# Side-chain changes in a minibinder against a Pasteurellaceae nucleotide-binding protein

The target is a nucleotide-binding protein from Pasteurellaceae, or possibly one domain of it.

Target sequence: MAEKLREFLRGNTEKELKIIVESFGFKYGIPLDADYVFDVRFLPNPHWDPELRPMTGLDEPVARFLSRHDDVNNFIYLTRNYIETWLPMLEQNNRSYLTIAIGCTGGKHRSVYIAQQLGEYFQAKGKNVKFSINP

The binder is a helical miniprotein of 74 residues.

Starting sequence: GVLADIVREALRRYDTPDVRALIALVEAIDSGRRSKRQLRRRLRRVMRMALRADSEAGRHTIPIAKFFKYEVLA

Predicted complex (target, then binder):
């Protein structure tokens, strides 16, 4: 841990931005350090399907349920484009972290799935991404 | 402890309430005497303090607090 901390402090002038993609539940509170907070409680809710209720947005059946909805796909598309538009400026702002927090009520289904998709998109674009997915 | 010494040296130019609170949190992490839940609560207080200060010291405190949030207390 000490070496990791020293590396963090040593490289903070020339290290690439680390994008944190975080899922949360509104019932547990909004993360205070988030740079962007997206509320996805208005999107289709898997909770009403008894088979999906005990699962998370990391499980294939939940992902399949959510990915069939145009509104979910459109939200992901528009959100990644919004962030990507400003990302070059954020990368030049001498910051170490950019925290993108996605929230639903319980923090298990919609927020987890969408955070995972956003993180995978930025990874595919070659960005330094850390997932903070806590179902 | 070791982590607190590293942070103290990195922030040696600043003597502000948020920097002192961050160092106290890292000392508590070094000690191993508190649960992760207790440490996360204290980290939230450090973060709030640094954000409210909106100062040069706070701009250095926030990234280090995030390091502990994501690399140590996650």
């Amino acid at each position: 841990m000490a070496e990791k901390l020293r590396e963090f402090l040593r490289g903070n002038t020339e290290k690439e931005l680390k994008i944190i993609v975080e899922s949360f539940g509104f019932k547990y509170g909004i993360p205070l350090d988030a740079d962007y907070v997206f509320d996805v409680r208005f999107l289709p809710n898997p909770h009403w399907d008894p088979e999906l209720r005990p699962m998370t947005g990391l499980d294939e059946p939940v992902a399949r349920f959510l990915s069939r909805h145009d509104d979910v796909n459109n939200f992901i598309y528009l959100t990644r484009n919004y962030i990507e538009t400003w990302l070059p400026m954020l990368e030049q702002n001498n910051r170490s972290y950019l925290t993108i927090a996605i929230g639903c009520t319980g923090g298990k289904h919609r927020s987890v799935y969408i955070a995972q998709q956003l993180g995978e998109y930025f990874q595919a674009k070659g960005k330094n991404v850390k997932f903070s997915i806590n179902p | 402890g070791v982590l607190a010494d590293i942070v103290r040296e990195a922030l040696r130019r600043y003597d502000t309430p948020d920097v002192r609170a961050l160092i106290a949190l890292v000392e508590a992490i070094d000690s191993g005497r508190r649960s992760k839940r207790q440490l996360r609560r204290r980290l939230r207080r450090v973060m709030r303090m640094a954000l409210r200060a909106d100062s040069e010291a706070g701009r250095h405190t926030i990234p280090i607090a995030k390091f502990f949030k994501y690399e140590v207390l996650a």

The site on the target comprises an N-terminal helix bearing Leu5, Phe8 and Leu9, strands bearing Lys18, Ile20, Glu22, Tyr97 and Thr99, and a loop bearing Leu32, Asp33 and Asp35. All structures and effects of sequence changes described here are computed, not measured. Each candidate is built from and compared with the reference, the best design up to that point.

## The target's loop and N-terminal helix

The first candidate has tyrosine in place of Met47, in the binder's helix 3. With this swap, binding is expected to fall far below the reference. Methionine lies against the target's Asp33, whereas the variant cannot be placed reliably. A rigid ring may fit poorly where a flexible chain sufficed.

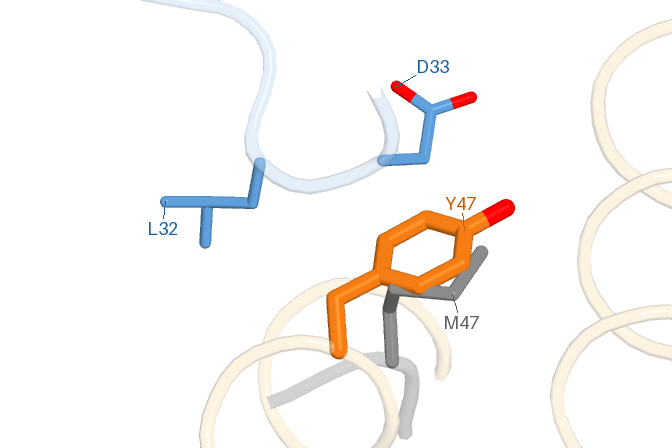
Tyrosine in place of Met47 near the target's Leu32 and Asp33, with the old side chain gray, the new one orange and target residues blue. The close-ups each come from a single predicted structure, whose polar contacts are dashed; the text follows the consensus of the predictions, so the two can differ.

With glutamine in place of Glu71, in helix 4, the predicted strength of binding shrinks. Glutamate forms salt bridges with the target's Lys4 and Lys18, while glutamine only grazes Met1, Lys18 and Tyr97. The two are similar in size, so the missing charge is the likely cause.

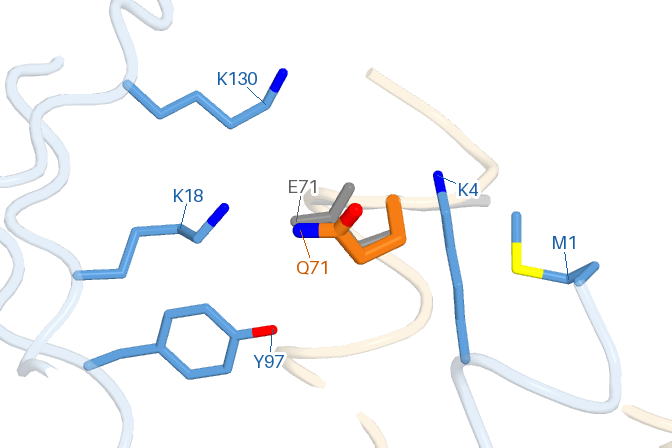
Glutamine in place of Glu71, with the target's Met1, Lys4, Lys18, Tyr97 and Lys130.

As far as predicted binding goes, proline in place of Leu3, in helix 1, is strongly detrimental. Leucine rests on the target's Met1, Ala2 and Leu5, and the variant has no dependable binding mode. Proline offers less hydrophobic reach and may also distort the backbone.

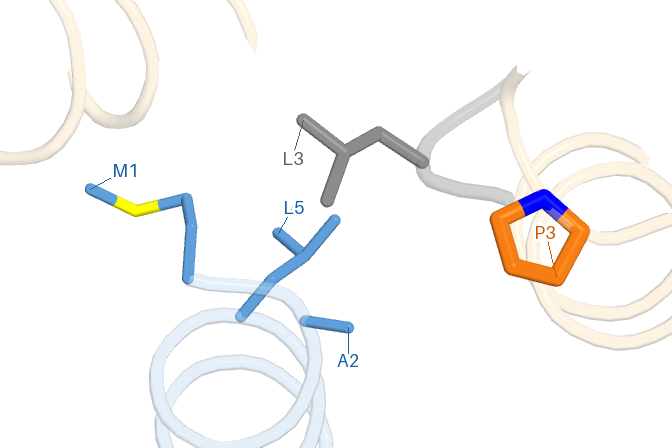
Proline in place of Leu3, overlaid on the earlier pose, with the target's Met1, Ala2 and Leu5.

Once glutamate stands in place of Phe67, in helix 4, binding is expected to decrease sharply. The ring nestles among the target's Met1, Lys4, Leu5 and Phe8, but the variant's position is uncertain. Burying a carboxylate on this largely nonpolar patch is probably costly.

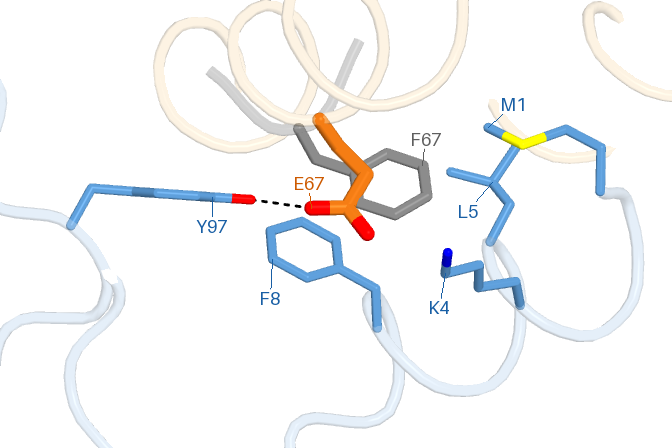
Glutamate in place of Phe67, with the target's Met1, Lys4, Leu5, Phe8 and Tyr97.

## The binder's helices 4 and 1

The next candidate has alanine in place of Pro63, tryptophan in place of Ile64 and leucine in place of Glu71. Its predicted strength of binding drops steeply, and no credible complex emerges. Proline contributed little contact, but tryptophan may crowd the target's Leu9, where isoleucine sat, and leucine cannot pair with Lys4 or Lys18. These effects cannot be separated.

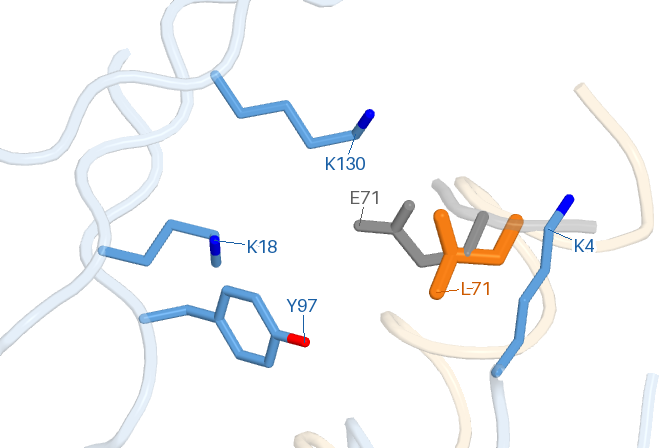
Leucine in place of Glu71, with the target's Lys4, Lys18, Tyr97 and Lys130.

Valine in place of Arg48, with leucine in place of both Tyr70 and Glu71, is predicted to be very harmful to binding. The variant has no trustworthy placement. In the reference, Arg48 leans on the target's Leu32, and Tyr70 contacts Ile20 and Lys130 while hydrogen bonding to Glu22, Asp33 and Thr99. The leucines can supply neither those bonds nor the salt bridges of Glu71, which plausibly contributes.

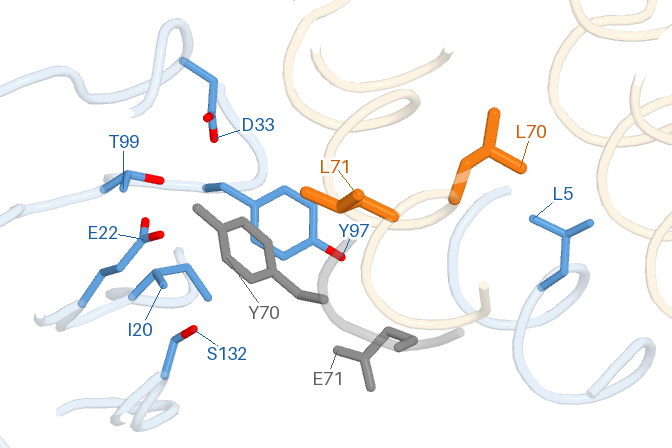
Leucine in place of Tyr70 and Glu71, overlaid on the earlier pose, with target residues including Ile20, Glu22, Asp33 and Thr99.

With arginine in place of Val2, proline in place of Ile6 and serine in place of Ala53, binding is expected to increase. Position 2 still only brushes the target's Ala2 and Arg6, and position 53 makes no lasting contact. Proline touches the target's helix more lightly than isoleucine did, while the binder's Val7 now meets the target's Leu5. The binder's Glu71 stops packing against the target's Lys4 but keeps the salt bridge. These contacts do not readily explain the gain. All three swaps enter the reference.

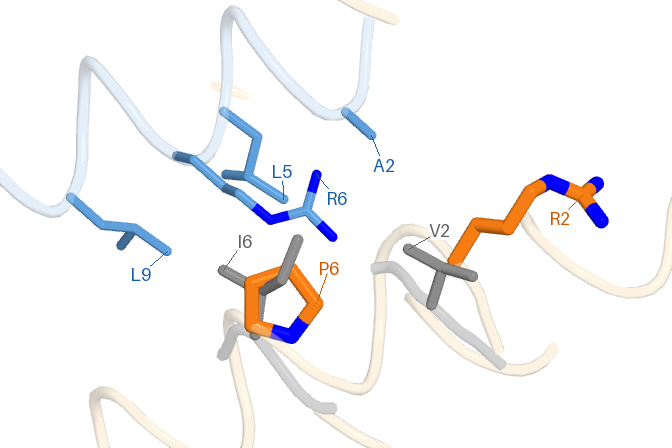
Proline in place of Ile6 and arginine in place of Val2, with the target's Ala2, Leu5, Arg6 and Leu9.

## The target's strands and the flanking contacts

Another candidate carries arginine in place of Leu51, phenylalanine in place of Tyr70 and methionine in place of Val72. Predicted binding weakens greatly. Phenylalanine stays against the target's Ile20 and Lys130 but, lacking a hydroxyl, loses the hydrogen bonds to Glu22, Asp33 and Thr99. Arg51 adds a bond to the backbone of the target's Leu32, although the binder's Arg44 lets go of that loop. Methionine, like valine, contacts the target's Met1.

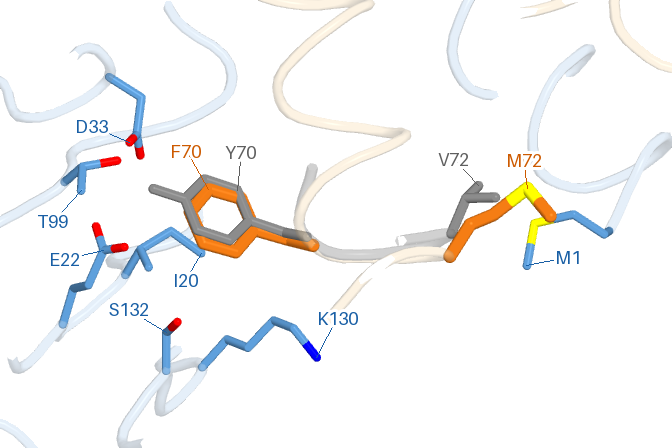
Phenylalanine in place of Tyr70 and methionine in place of Val72, with target residues including Met1, Glu22, Asp33 and Thr99.

For predicted binding, isoleucine in place of Arg2, again with arginine in place of Leu51 and phenylalanine in place of Tyr70, is detrimental. Ile2 scarcely reaches the target, and Arg51 bonds to the backbone of the target's Leu32 and Ala34. The hydroxyl's bonds and the loop contacts of the binder's Arg44 again disappear. Either shared loss could matter, and neither is isolated.

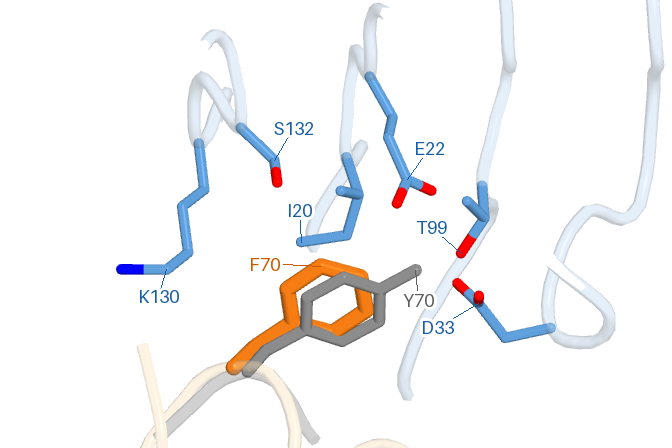
Phenylalanine in place of Tyr70, with the target's Ile20, Glu22, Asp33, Thr99, Lys130 and Ser132.

Once alanine is in place of Leu3, asparagine in place of Arg44 and phenylalanine in place of Val72, binding is expected to decline markedly. Alanine hardly reaches the target's Met1 and Leu5. Asparagine loses arginine's hydrogen bond to the backbone of the target's Ile30 and only skims Leu32. Phe72 keeps contact with the target's Met1, though the binder's Phe67 loses it. The shortened side chains probably loosen the hold on both helix and loop.

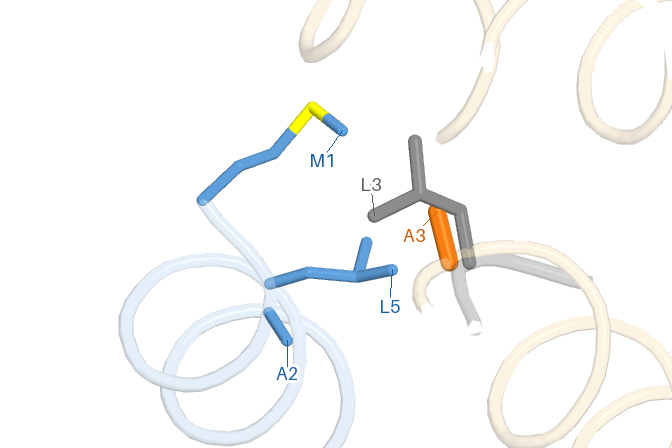
Alanine in place of Leu3, with the target's Met1, Ala2 and Leu5.

For lysine in place of Arg44, aspartate in place of Tyr70 and glutamine in place of Glu71, the computed strength of binding shrinks drastically. No convincing arrangement is found. Aspartate would remove the ring and bring negative charge toward the target's Glu22 and Asp33, and the glutamine swap was already unfavorable alone. The part played by lysine is unknown.

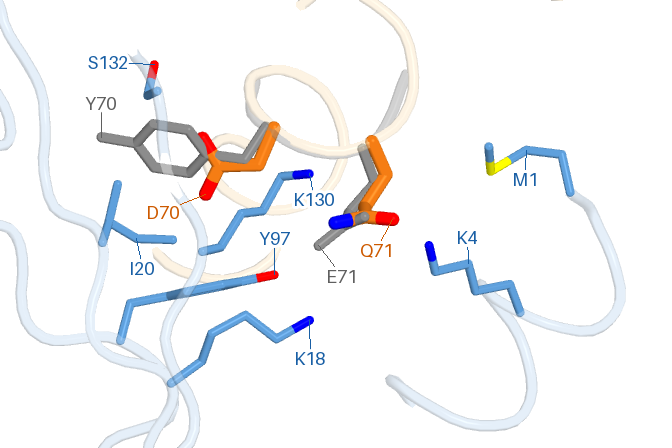
Aspartate in place of Tyr70 and glutamine in place of Glu71, overlaid on the earlier pose, with target residues including Lys4, Lys18, Ile20 and Tyr97.

Asparagine in place of Leu3, glutamine in place of Arg44 and methionine in place of Leu51 are together highly detrimental to modelled binding. Asn3 leaves the target's nonpolar patch and merely brushes Glu14. Gln44 loses the bond to the target's Ile30, while Met51 preserves contact with Leu32. The binder's Glu71 also loses its salt bridge to the target's Lys4. Every substitute tried for Leu3 has less hydrophobic bulk, which may be a common weakness.

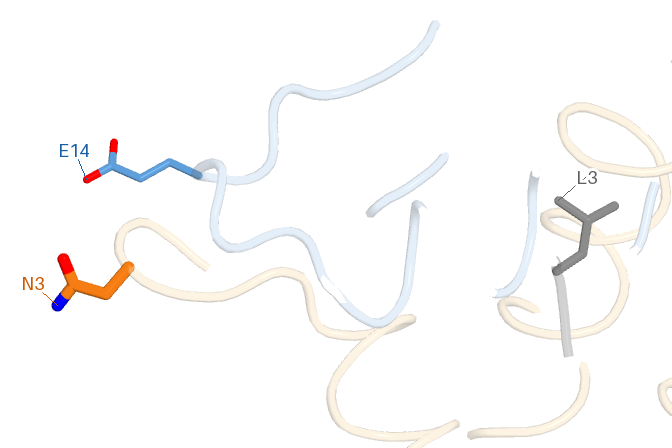
Asparagine in place of Leu3, with the old binder overlaid on the new pose and the target's Glu14 drawn.

## Around the target's Asp33 and Phe8

With arginine in place of Lys66, in helix 4, binding is expected to rise above the reference. Arginine retains lysine's salt bridge to the target's Asp35, its hydrogen bonds to Thr99 and the Asp33 backbone, and its packing on Asp33 and Tyr97. It adds a salt bridge to Asp33, probably because its broad guanidinium group can span both aspartates. This apparently outweighs its nearness to the target's like-charged Arg95 and the loss of the bond from the binder's Tyr70 to the target's Glu22. The swap is carried forward.

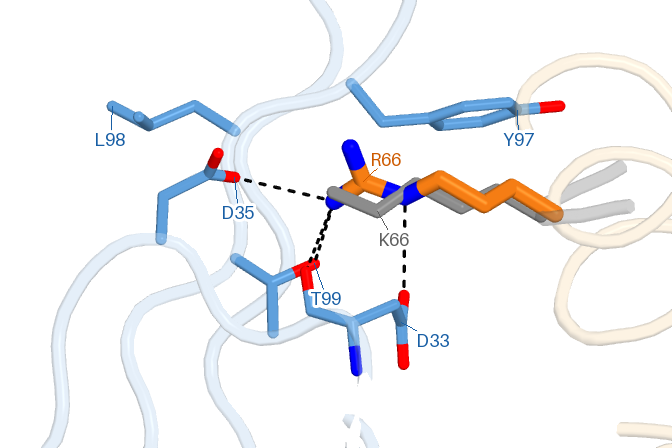
Arginine in place of Lys66, with the target's Asp33, Asp35, Tyr97, Leu98 and Thr99.

For valine in place of Ala10, with arginine in place of both Leu51 and Pro63, the predicted strength of binding grows. Valine keeps the contact with the target's Leu9. Arg51 both lies along the target's Leu32 and bonds to its backbone, and Arg63 does likewise at Phe8, which proline hardly reached. The binder's Arg48 leaves the target's Leu32, but Arg44 holds on this time. No single swap can be credited, although Arg51 is evidently tolerated with Tyr70 present. This candidate becomes the reference.

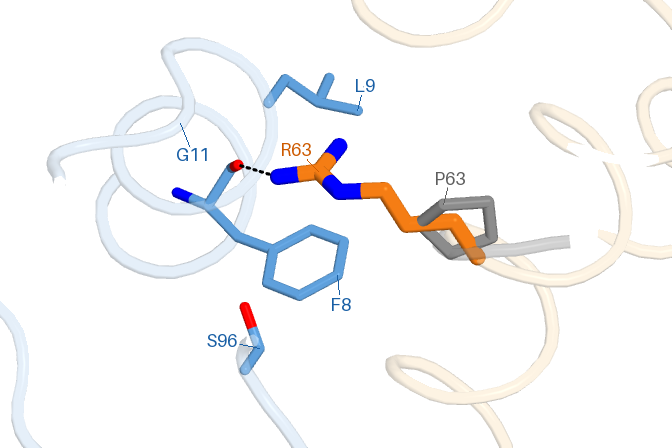
Arginine in place of Pro63, with the target's Phe8, Leu9, Gly11 and Ser96.

As far as modelled binding goes, alanine in place of Arg63, glutamate in place of Arg66 and valine in place of Phe67 are severely detrimental. The complex is no longer well defined. Glutamate would face the target's Asp33 and Asp35 with the same charge, and the two smaller residues would cover less of Phe8. Any of these could contribute.

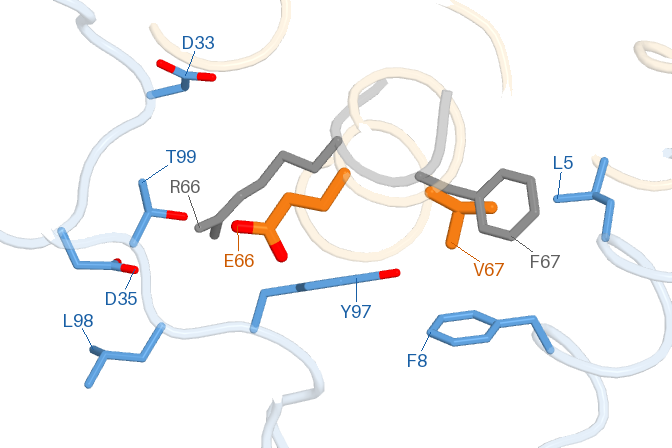
Glutamate in place of Arg66 and valine in place of Phe67, with target residues including Leu5, Phe8, Asp33 and Asp35.

With isoleucine in place of Pro6, alanine in place of Arg51 and lysine in place of Arg66, binding is expected to decrease substantially. Isoleucine regains the target's Ala2 and Leu5, but the binder's Val7 loses its contact with that leucine. Alanine gives up the backbone bond and most of the contact with the target's Leu32. Lysine lacks arginine's salt bridge to the target's Asp33 and bond to Thr99, consistent with the earlier single swap.

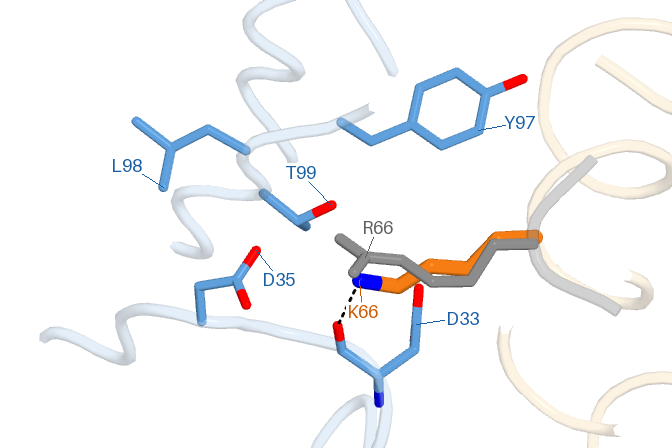
Lysine in place of Arg66, with the target's Asp33, Asp35, Tyr97, Leu98 and Thr99.

## The assembled interface

The best design overall carries Arg2, Pro6, Val10, Arg51, Ser53, Arg63 and Arg66. Its interface is modelled with confidence, and it is predicted to bind far better than the starting design.

Final sequence: GRLADPVREVLRRYDTPDVRALIALVEAIDSGRRSKRQLRRRLRRVMRMARRSDSEAGRHTIRIARFFKYEVLA

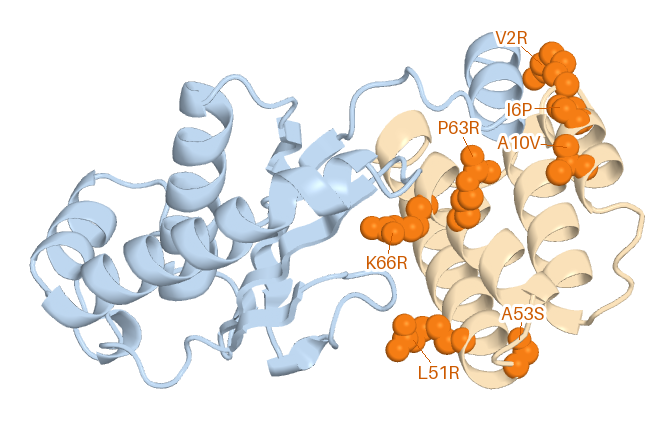
The final complex, with the target pale blue, the binder pale orange and side chains that differ from the start as orange spheres.

## What the target asks of a binder

On the target's N-terminal helix, the predictions favor hydrophobic cover, chiefly from the binder's Leu3 and Phe67, supported by Val7, Val10, Ile64, Phe68 and Val72. They disfavor proline at position 3 and glutamate at 67. Smaller or polar residues at these positions also fare poorly, though only tested in combinations.

The clearest preferences for charge are arginine over lysine at binder position 66, facing the target's Asp33 and Asp35, and glutamate at 71, facing Lys4 and Lys18. The binder's Lys69 also pairs with the target's Glu22 and Asp33. Tyrosine appears preferred at 70, where its ring meets the target's Ile20 and its hydroxyl reaches Asp33 and Thr99, although it was never changed alone.

At the edges, the best-ranked design uses arginines at 44, 51 and 63, each packing on the target while bonding to its backbone, and methionine rather than tyrosine at 47. The predictions argue against placing acidic side chains opposite the target's aspartates, removing the charge that faces its lysines, or thinning the packing on its helix at positions 3 and 67.